# Minibinder variants against an Acidaminococcus PTS system protein

Target, a PTS system protein from Acidaminococcus: MGFFNFHKKTELLAPMTGRVIPLEKVPDAVFSQKTLGEGAAIMPEDGLVTAPCDGTIAYVPDTKHAIALTSTKGVEVLIHVGIDTVSLQGEGFDALVKEGDSVSRGQGLLQVDLSLLASKKMNPVTPLVVTGGAASITLLQKEGTRVESGKDAIVSVKEEEE

Starting minibinder: KRNYSKKELSEAADIAVEYFLLVNNSDEKEAEKVFKKAQKEVKKYMKKFSSLQKIKIMLMFQYKVAEIEDSITDHGKKYAKRFLIVILQ

Here is the predicted structure of the unmutated complex.
């Protein structure tokens, strides 16, 4: 009967349209060593960041280069746009939501100016990391697979039992 | 379990920056020794924070170090990245 307990799994949709990169290949030790947790990254082709799940926005830093959210099932997720993009101090990032907002899967969260990042020679690779509320995760996409934000699932999460 | 204010989390990030600067401002030959001592103190201090609070502190630390980028030595750049891990663990 545990095999039919679909209520305990949450699928996380791609937060950006682009190609899947394993976290291990992200050129930043915080992500590649999985210090924040397990997940996958996207090399984005489009600047819209969307909610991977229904939930609540837990944090948007003033620099807007990341968003933390908690799903309706208690899964904690961090989306971090690019590497060292904190140094832009918000330039090129527009938040579409604020801390405390309820969001639906596929809803726009941030608009990122990818051309600006490119002009500054910044790596736009974007980790999605499960930072809490999960007993285990399963990666759903092979490296290099193109996924569409808000449509294609990239991670399946087995939720922690209360 | 404690609900820390944004100001309190920012102050925690300031403490982490203070320890980072001890490493940044040390001689490169001694930096690892200074880092190991700082790592122990920062990890002990961070234990009182939840997972989400540590993530907020880590993001605040990133910003605060970026603000002082002109003061960061070459070896300091490497250690700044390692401090992100220290904050989270």
């Amino acid at each position: 009967m545990g095999f039919f307990n679909f209520h305990k799994k949450t699928e996380l949709l791609a937060p950006m349209t682009g190609r899947v990169i394993p976290l291990e290949k992200v050129p930043d030790a915080v992500f590649s060593q999985k210090t924040l947790g397990e997940g996958a990254a996207i090399m984005p082709e489009d600047g819209l960041v969307t909610a991977p799940c229904d939930g609540t926005i837990a944090y948007v830093p003033d620099t807007k280069h990341a968003i933390a959210l908690t799903s309706t099932k208690g899964v904690e997720v961090l989306i971090h746009v690019g590497i060292d993009t904190v140094s832009l101090q918000g330039e090129g990032f527009d938040a579409l939501v604020k801390e405390g907002d309820s969001v639906s899967r596929g809803q726009g969260l941030l608009q990122v100016d990818l051309s600006l990042l490119a002009s500054k020679k910044m790596n736009p690779v974007t980790p999605l990391v499960v930072t809490g509320g999960a007993a285990s995760i399963t990666l759903l996409q092979k490296e290099g697979t193109r996924v569409e934000s808000g449509k294609d699932a990239i991670v399946s999460v087995k939720e922690e039992e209360e | 379990k404690r609900n820390y204010s944004k100001k309190e989390l920012s102050e925690a990030a300031d403490i982490a920056v203070e320890y980072f600067l001890l490493v940044n401002n040390s001689d490169e030959k001694e930096a690892e020794k200074v880092f190991k001592k700082a790592q122990k103190e920062v990890k002990k201090y961070m234990k009182k924070f939840s997972s989400l609070q540590k993530i907020k502190i880590m993001l605040m630390f990133q910003y605060k170090v970026a603000e002082i980028e002109d003061s960061i030595t070459d070896h300091g750049k490497k250690y700044a990245k390692r401090f992100l891990i220290v904050i989270l663990q």

Every structure and effect on binding described here comes from computation, not experiment.

1. The binder is changed by putting tryptophan in place of Leu59, and predicted binding suffers. From helix 3, leucine rests against target Tyr59 and Ala66. Tryptophan also reaches target Pro61, Leu78 and His80 and hydrogen-bonds to His65, but binder Leu52 and Ile55 lose contacts and binder Lys56 loses its salt bridge to target Glu99. The big ring probably displaces its neighbours. The starting design remains the template, meaning the best design so far, on which each mutant is built.

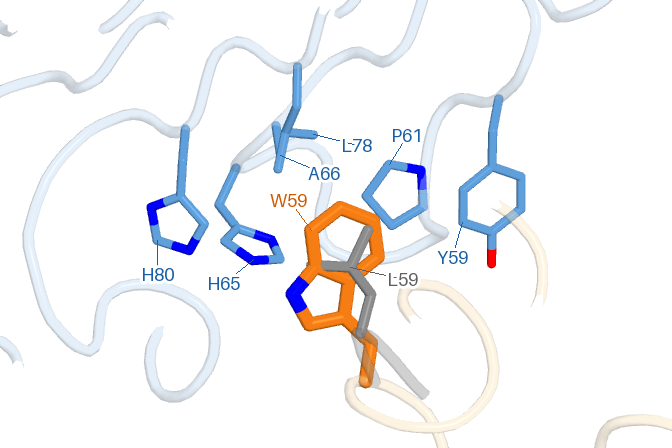
Tryptophan (orange) in place of Leu59 (gray), with target residues including Tyr59, His65 and Ala66 in blue. Here and below, any dashes link polar atoms that lie close in one sampled model; a bond that most other predictions lack is treated as absent in the text.

2. With tyrosine in place of Leu84, the binder is a comparable hit to the template in the prediction. Both side chains lean from helix 4 onto target Val30, so the aromatic ring finds no new partner. Leucine stays.

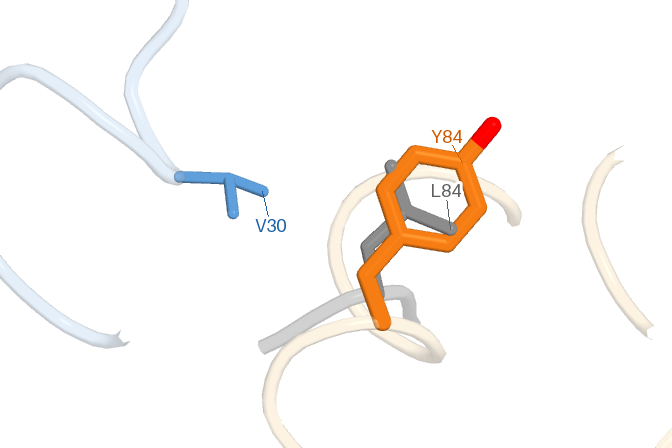
Tyrosine in place of Leu84, beside target Val30.

3. Relative to the template, isoleucine in place of Met60 leaves the modelled association about the same. Either residue only grazes target Tyr59 from helix 3. Binder Gln62 loses its hydrogen bond to target His65, at no evident cost here. The swap is not kept.

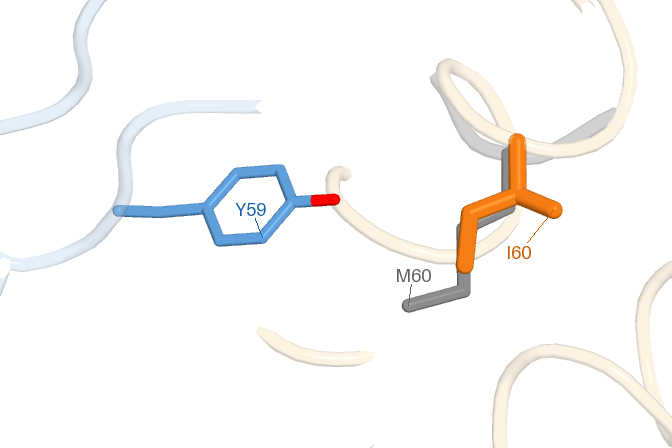
Isoleucine in place of Met60, near target Tyr59.

4. So, histidine in place of Leu84 versus the template: the mutant is predicted to bind tighter. Histidine sits against target Val30 just as leucine and tyrosine do, so the contacts don't explain the gain. This mutant becomes the template.

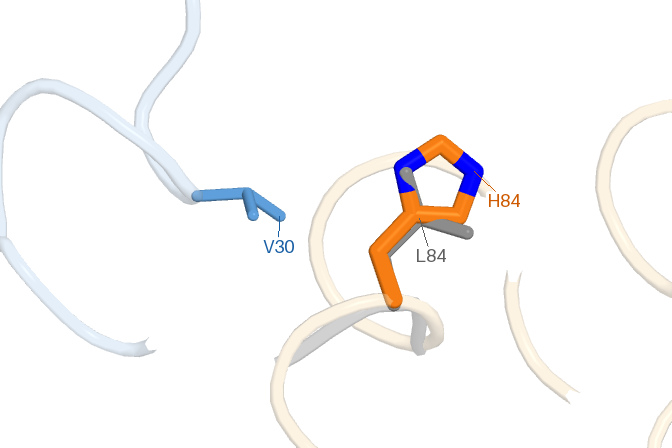
Histidine in place of Leu84, beside target Val30.

5. Against the target, the mutant with valine in place of Ala16 is computed to perform on par with the template. This helix 1 position has no lasting contact with the target in either form, which fits the neutral result. Alanine stays.

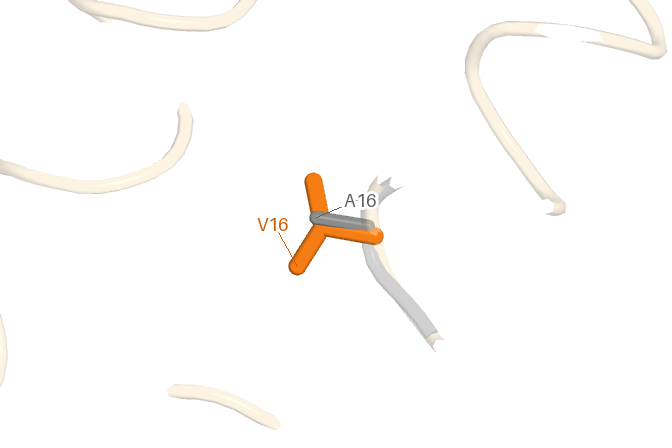
Valine in place of Ala16, with no target residue close enough to show.

6. The binder takes leucine in place of Gln62, and what follows is a large drop in predicted binding. Glutamine, on helix 3, hydrogen-bonds to target His65 and His80 while lying against Val86. Leucine's side chain can form neither bond and only brushes Val86, and binder Leu59 and Ile85 lose some packing too. The target histidines seem to need a polar partner, and the template keeps its glutamine.

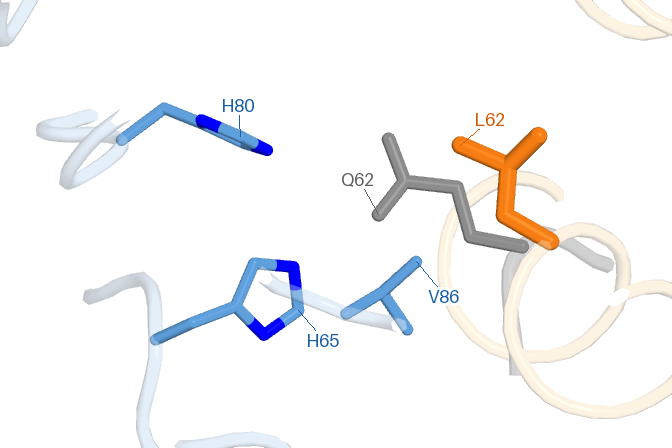
Leucine in place of Gln62, with target His65, His80 and Val86.

7. With serine in place of Ile55 and tryptophan in place of Leu59, the binder is a far weaker predicted hit than the template. Ile55, on helix 3, normally nestles among target Leu36, Leu78 and Thr131. The mutant cannot be placed reliably on the target, so its contacts are unknown. Tryptophan alone costs less on the starting design, which suggests that small, polar serine adds damage by giving up hydrophobic packing. Neither swap is kept.

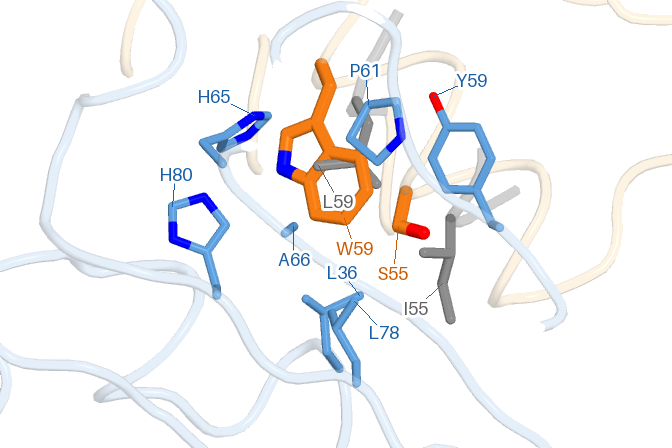
Serine in place of Ile55 and tryptophan in place of Leu59, with target residues including Leu36, Tyr59 and Leu78.

8. Relative to the template, glutamate in place of Leu59 weakens the modelled association. It trades packing against target Tyr59 and Ala66 for hydrogen bonds to His65 and His80. As with tryptophan, binder Leu52 leaves target Ala58 and binder Lys56 parts from target Glu99. The site appears to suit a medium-sized hydrophobic residue better than a charged or bulky one, and leucine stays.

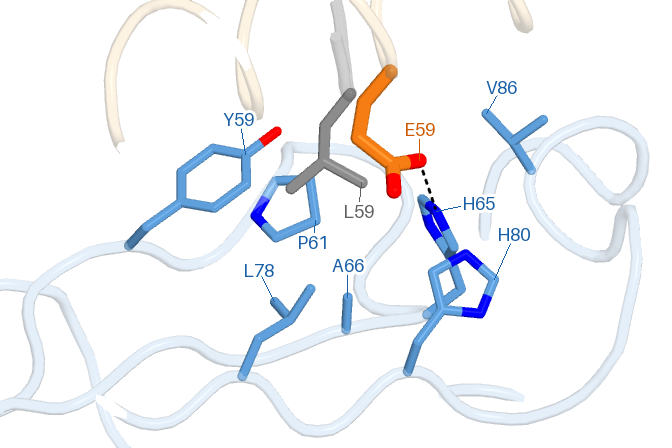
Glutamate in place of Leu59, with target residues including Tyr59, His65, Ala66 and His80.

9. So, glutamate in place of Tyr63 versus the template: the mutant is expected to bind tighter. This helix 3 position still touches target Thr63 and Val86, and now hydrogen-bonds to Thr63 and to the backbone of both Asp62 and Thr63. A carboxylate is a good acceptor for a loop's backbone amides, which plausibly outweighs the like charge on target Asp62 and the loss of binder Gln62's bond to target His80. Glu63 joins His84 in the template.

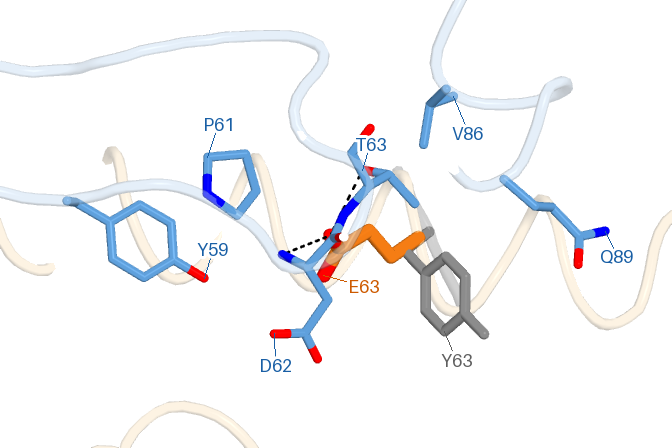
Glutamate in place of Tyr63, with target residues including Asp62, Thr63 and Val86.

10. Against the target, the mutant with serine in place of Lys56 is predicted to perform worse than the template. Serine still meets target Tyr59 from helix 3 but cannot form the salt bridge to Glu99. Binder Lys6 switches from target Asp62 to Glu99, and binder Ser51 gains a hydrogen bond to target Glu76, apparently without making up the loss. Lysine stays.

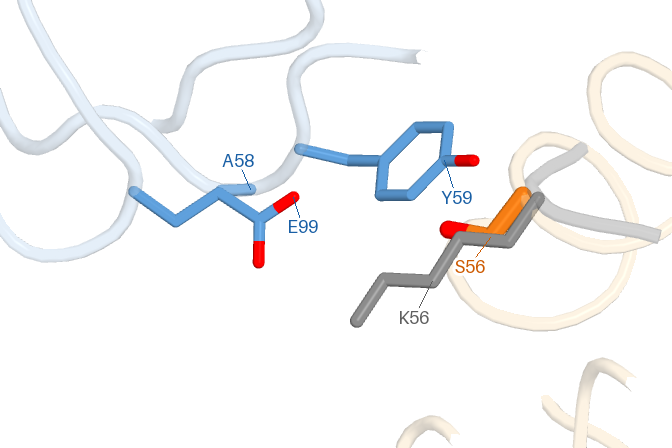
Serine in place of Lys56, with target Ala58, Tyr59 and Glu99.

11. The binder is changed by aspartate in place of Lys6 and valine in place of Gln62, and computed binding is impaired. On helix 1, a salt bridge to target Asp62 gives way to a negative charge near target Glu99. Valine keeps the contact with target Val86 but drops the hydrogen bond to His65. Either swap could be responsible, and both are set aside.

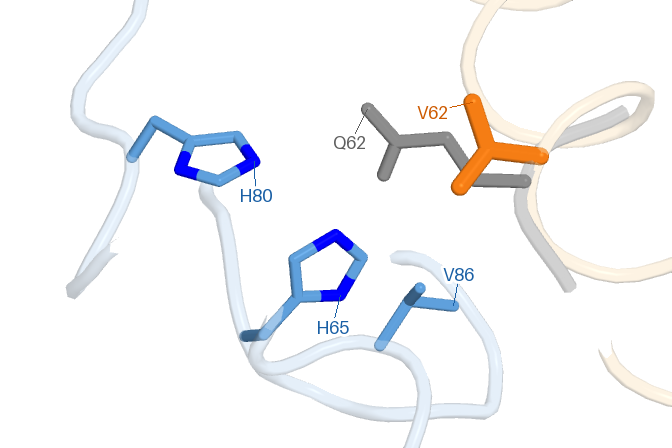
Valine in place of Gln62, with target His65, His80 and Val86.

12. With threonine in place of Ala66, the binder is modelled as a comparable hit to the template. This helix 3 residue shifts its contact from target Val86 to target Ser87 and Gln89, seemingly an even trade. The template is unchanged.

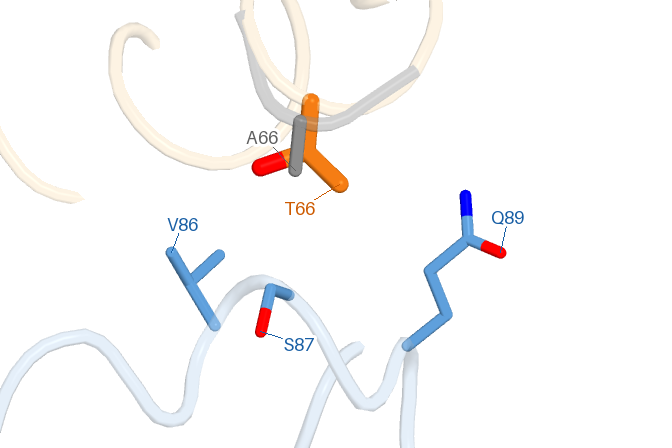
Threonine in place of binder Ala66, with target Val86, Ser87 and Gln89.

13. Relative to the template, glutamate in place of His75 makes no real difference to the predicted association. Neither side chain engages the target steadily from this spot on helix 4. Binder Gln89 picks up a contact with target Thr35 without apparent benefit, and the swap is dropped.

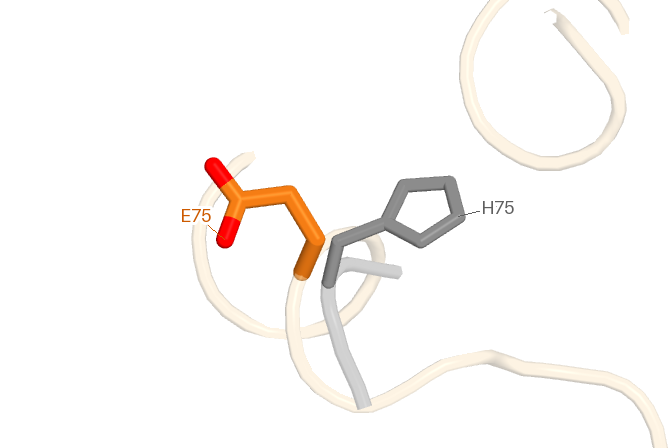
Glutamate in place of His75, with no target residue near enough to draw.

14. So, arginine in place of Gln62 versus the template: they are predicted to bind about equally. Arginine keeps the contact with target Val86, hydrogen-bonds to His80 instead of His65, and forms a salt bridge with target Asp28 while binder Lys81 loses its own. Unlike leucine or valine, it still bonds to a target histidine, which may be why it is tolerated. Glutamine stays.

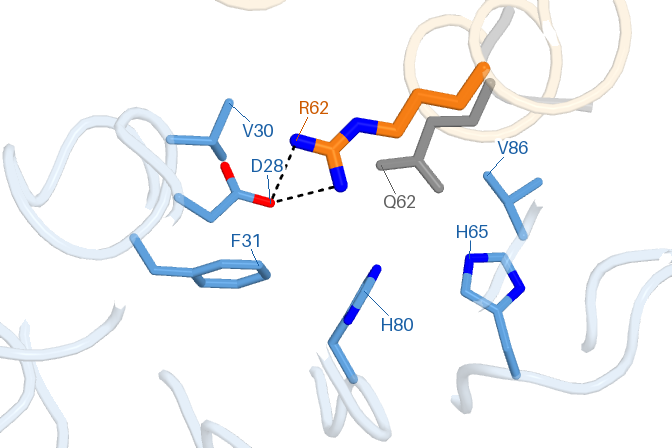
Arginine in place of Gln62, with target residues including Asp28, His65, His80 and Val86.

15. Against the target, the mutant with phenylalanine in place of Glu63 is computed to perform worse than the template. The ring lies against target Thr63, Val86 and Gln89, much like the starting tyrosine, but cannot hydrogen-bond to the target's Asp62–Thr63 loop. Both aromatics trail glutamate, which supports the idea that those bonds matter. Glutamate stays.

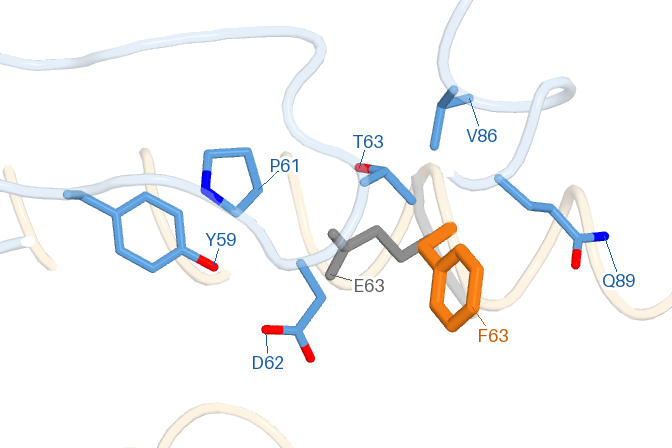
Phenylalanine in place of Glu63, with target residues including Asp62, Thr63, Val86 and Gln89.

16. The binder takes glutamine in place of His84 and asparagine in place of Leu88, and what follows is enhanced predicted binding. On helix 4, glutamine stays against target Val30, while asparagine keeps target Leu36 and lets go of Thr35. The new contacts are on helix 3, where binder Ser51 hydrogen-bonds to target Glu76, Lys56 bonds to the backbone of target Ala58, and Met58 meets target Leu36. The binder may be settling in more snugly, although its Lys6 loses the bridge to target Asp62. Neither swap can be credited alone, and both enter the template.

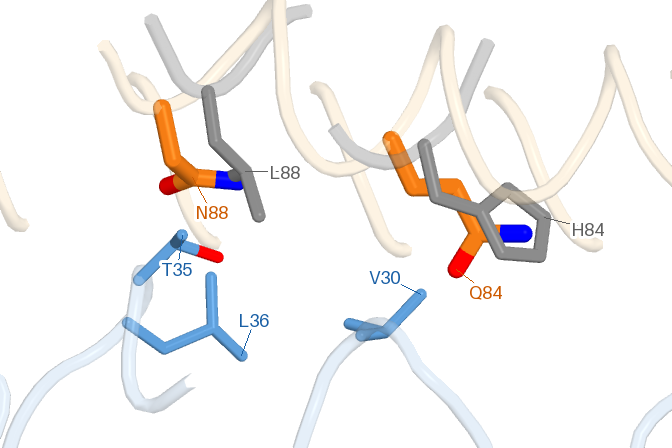
Glutamine in place of His84 and asparagine in place of Leu88, with target Val30, Thr35 and Leu36.

17. With arginine in place of Lys56 and histidine in place of Gln62, the binder is a weaker predicted hit than the template. Arginine preserves the contact with target Tyr59 and the bridge to Glu99, but not the backbone bond to Ala58. Histidine touches target Val86 without bonding to His65 or His80. Lost hydrogen bonds at either site could explain the decline, and neither swap is kept.

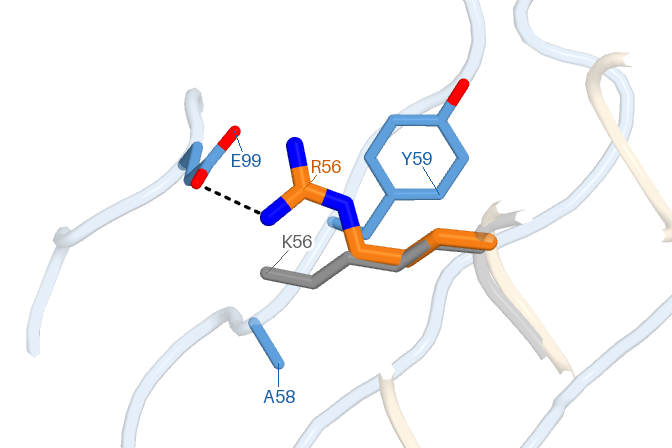
Arginine in place of Lys56, with target Ala58, Tyr59 and Glu99.

The best design overall has glutamate in place of Tyr63, glutamine in place of Leu84 and asparagine in place of Leu88. Its interface is modelled with confidence, and its predicted binding is far better than the starting design's.

Final minibinder: KRNYSKKELSEAADIAVEYFLLVNNSDEKEAEKVFKKAQKEVKKYMKKFSSLQKIKIMLMFQEKVAEIEDSITDHGKKYAKRFQIVINQ

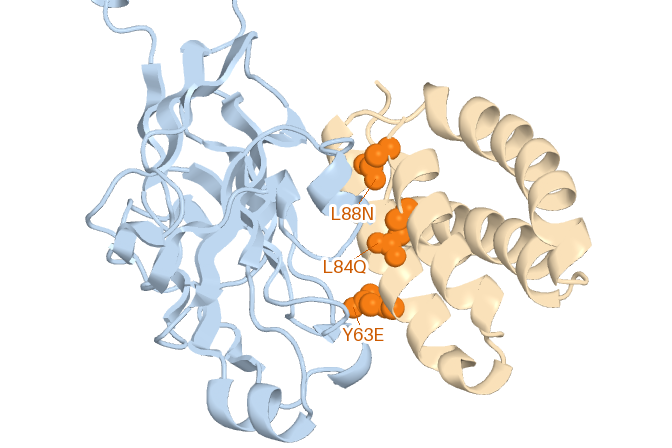
The final complex, with the target pale blue, the binder pale orange and side chains that differ from the start as orange spheres.

The predictions favor an interface carried by binder helices 3 and 4. On helix 3, they favor medium-sized hydrophobic residues at 55 and 59, with isoleucine against target Leu36 and Leu78 and leucine against target Tyr59 and Ala66. Around these they prefer lysine at 56 for target Glu99, glutamine or arginine at 62 to bond with the target histidines, and glutamate at 63 for the target's Asp62–Thr63 loop.

On helix 4, Lys81 pairs with target Asp28 and Asp84, and Ile85 covers target Ala29, Val30 and Thr35, though neither position is varied here. Polar glutamine at 84 and asparagine at 88 are favored as a pair.

The predictions argue against a bulky or acidic residue at binder position 59, serine at 56, a hydrophobic residue at 62, an aromatic at 63 and, less certainly, serine at 55. They also favor checking a swap's neighbours, since a side chain can gain contacts of its own while the rest of the interface loses its grip.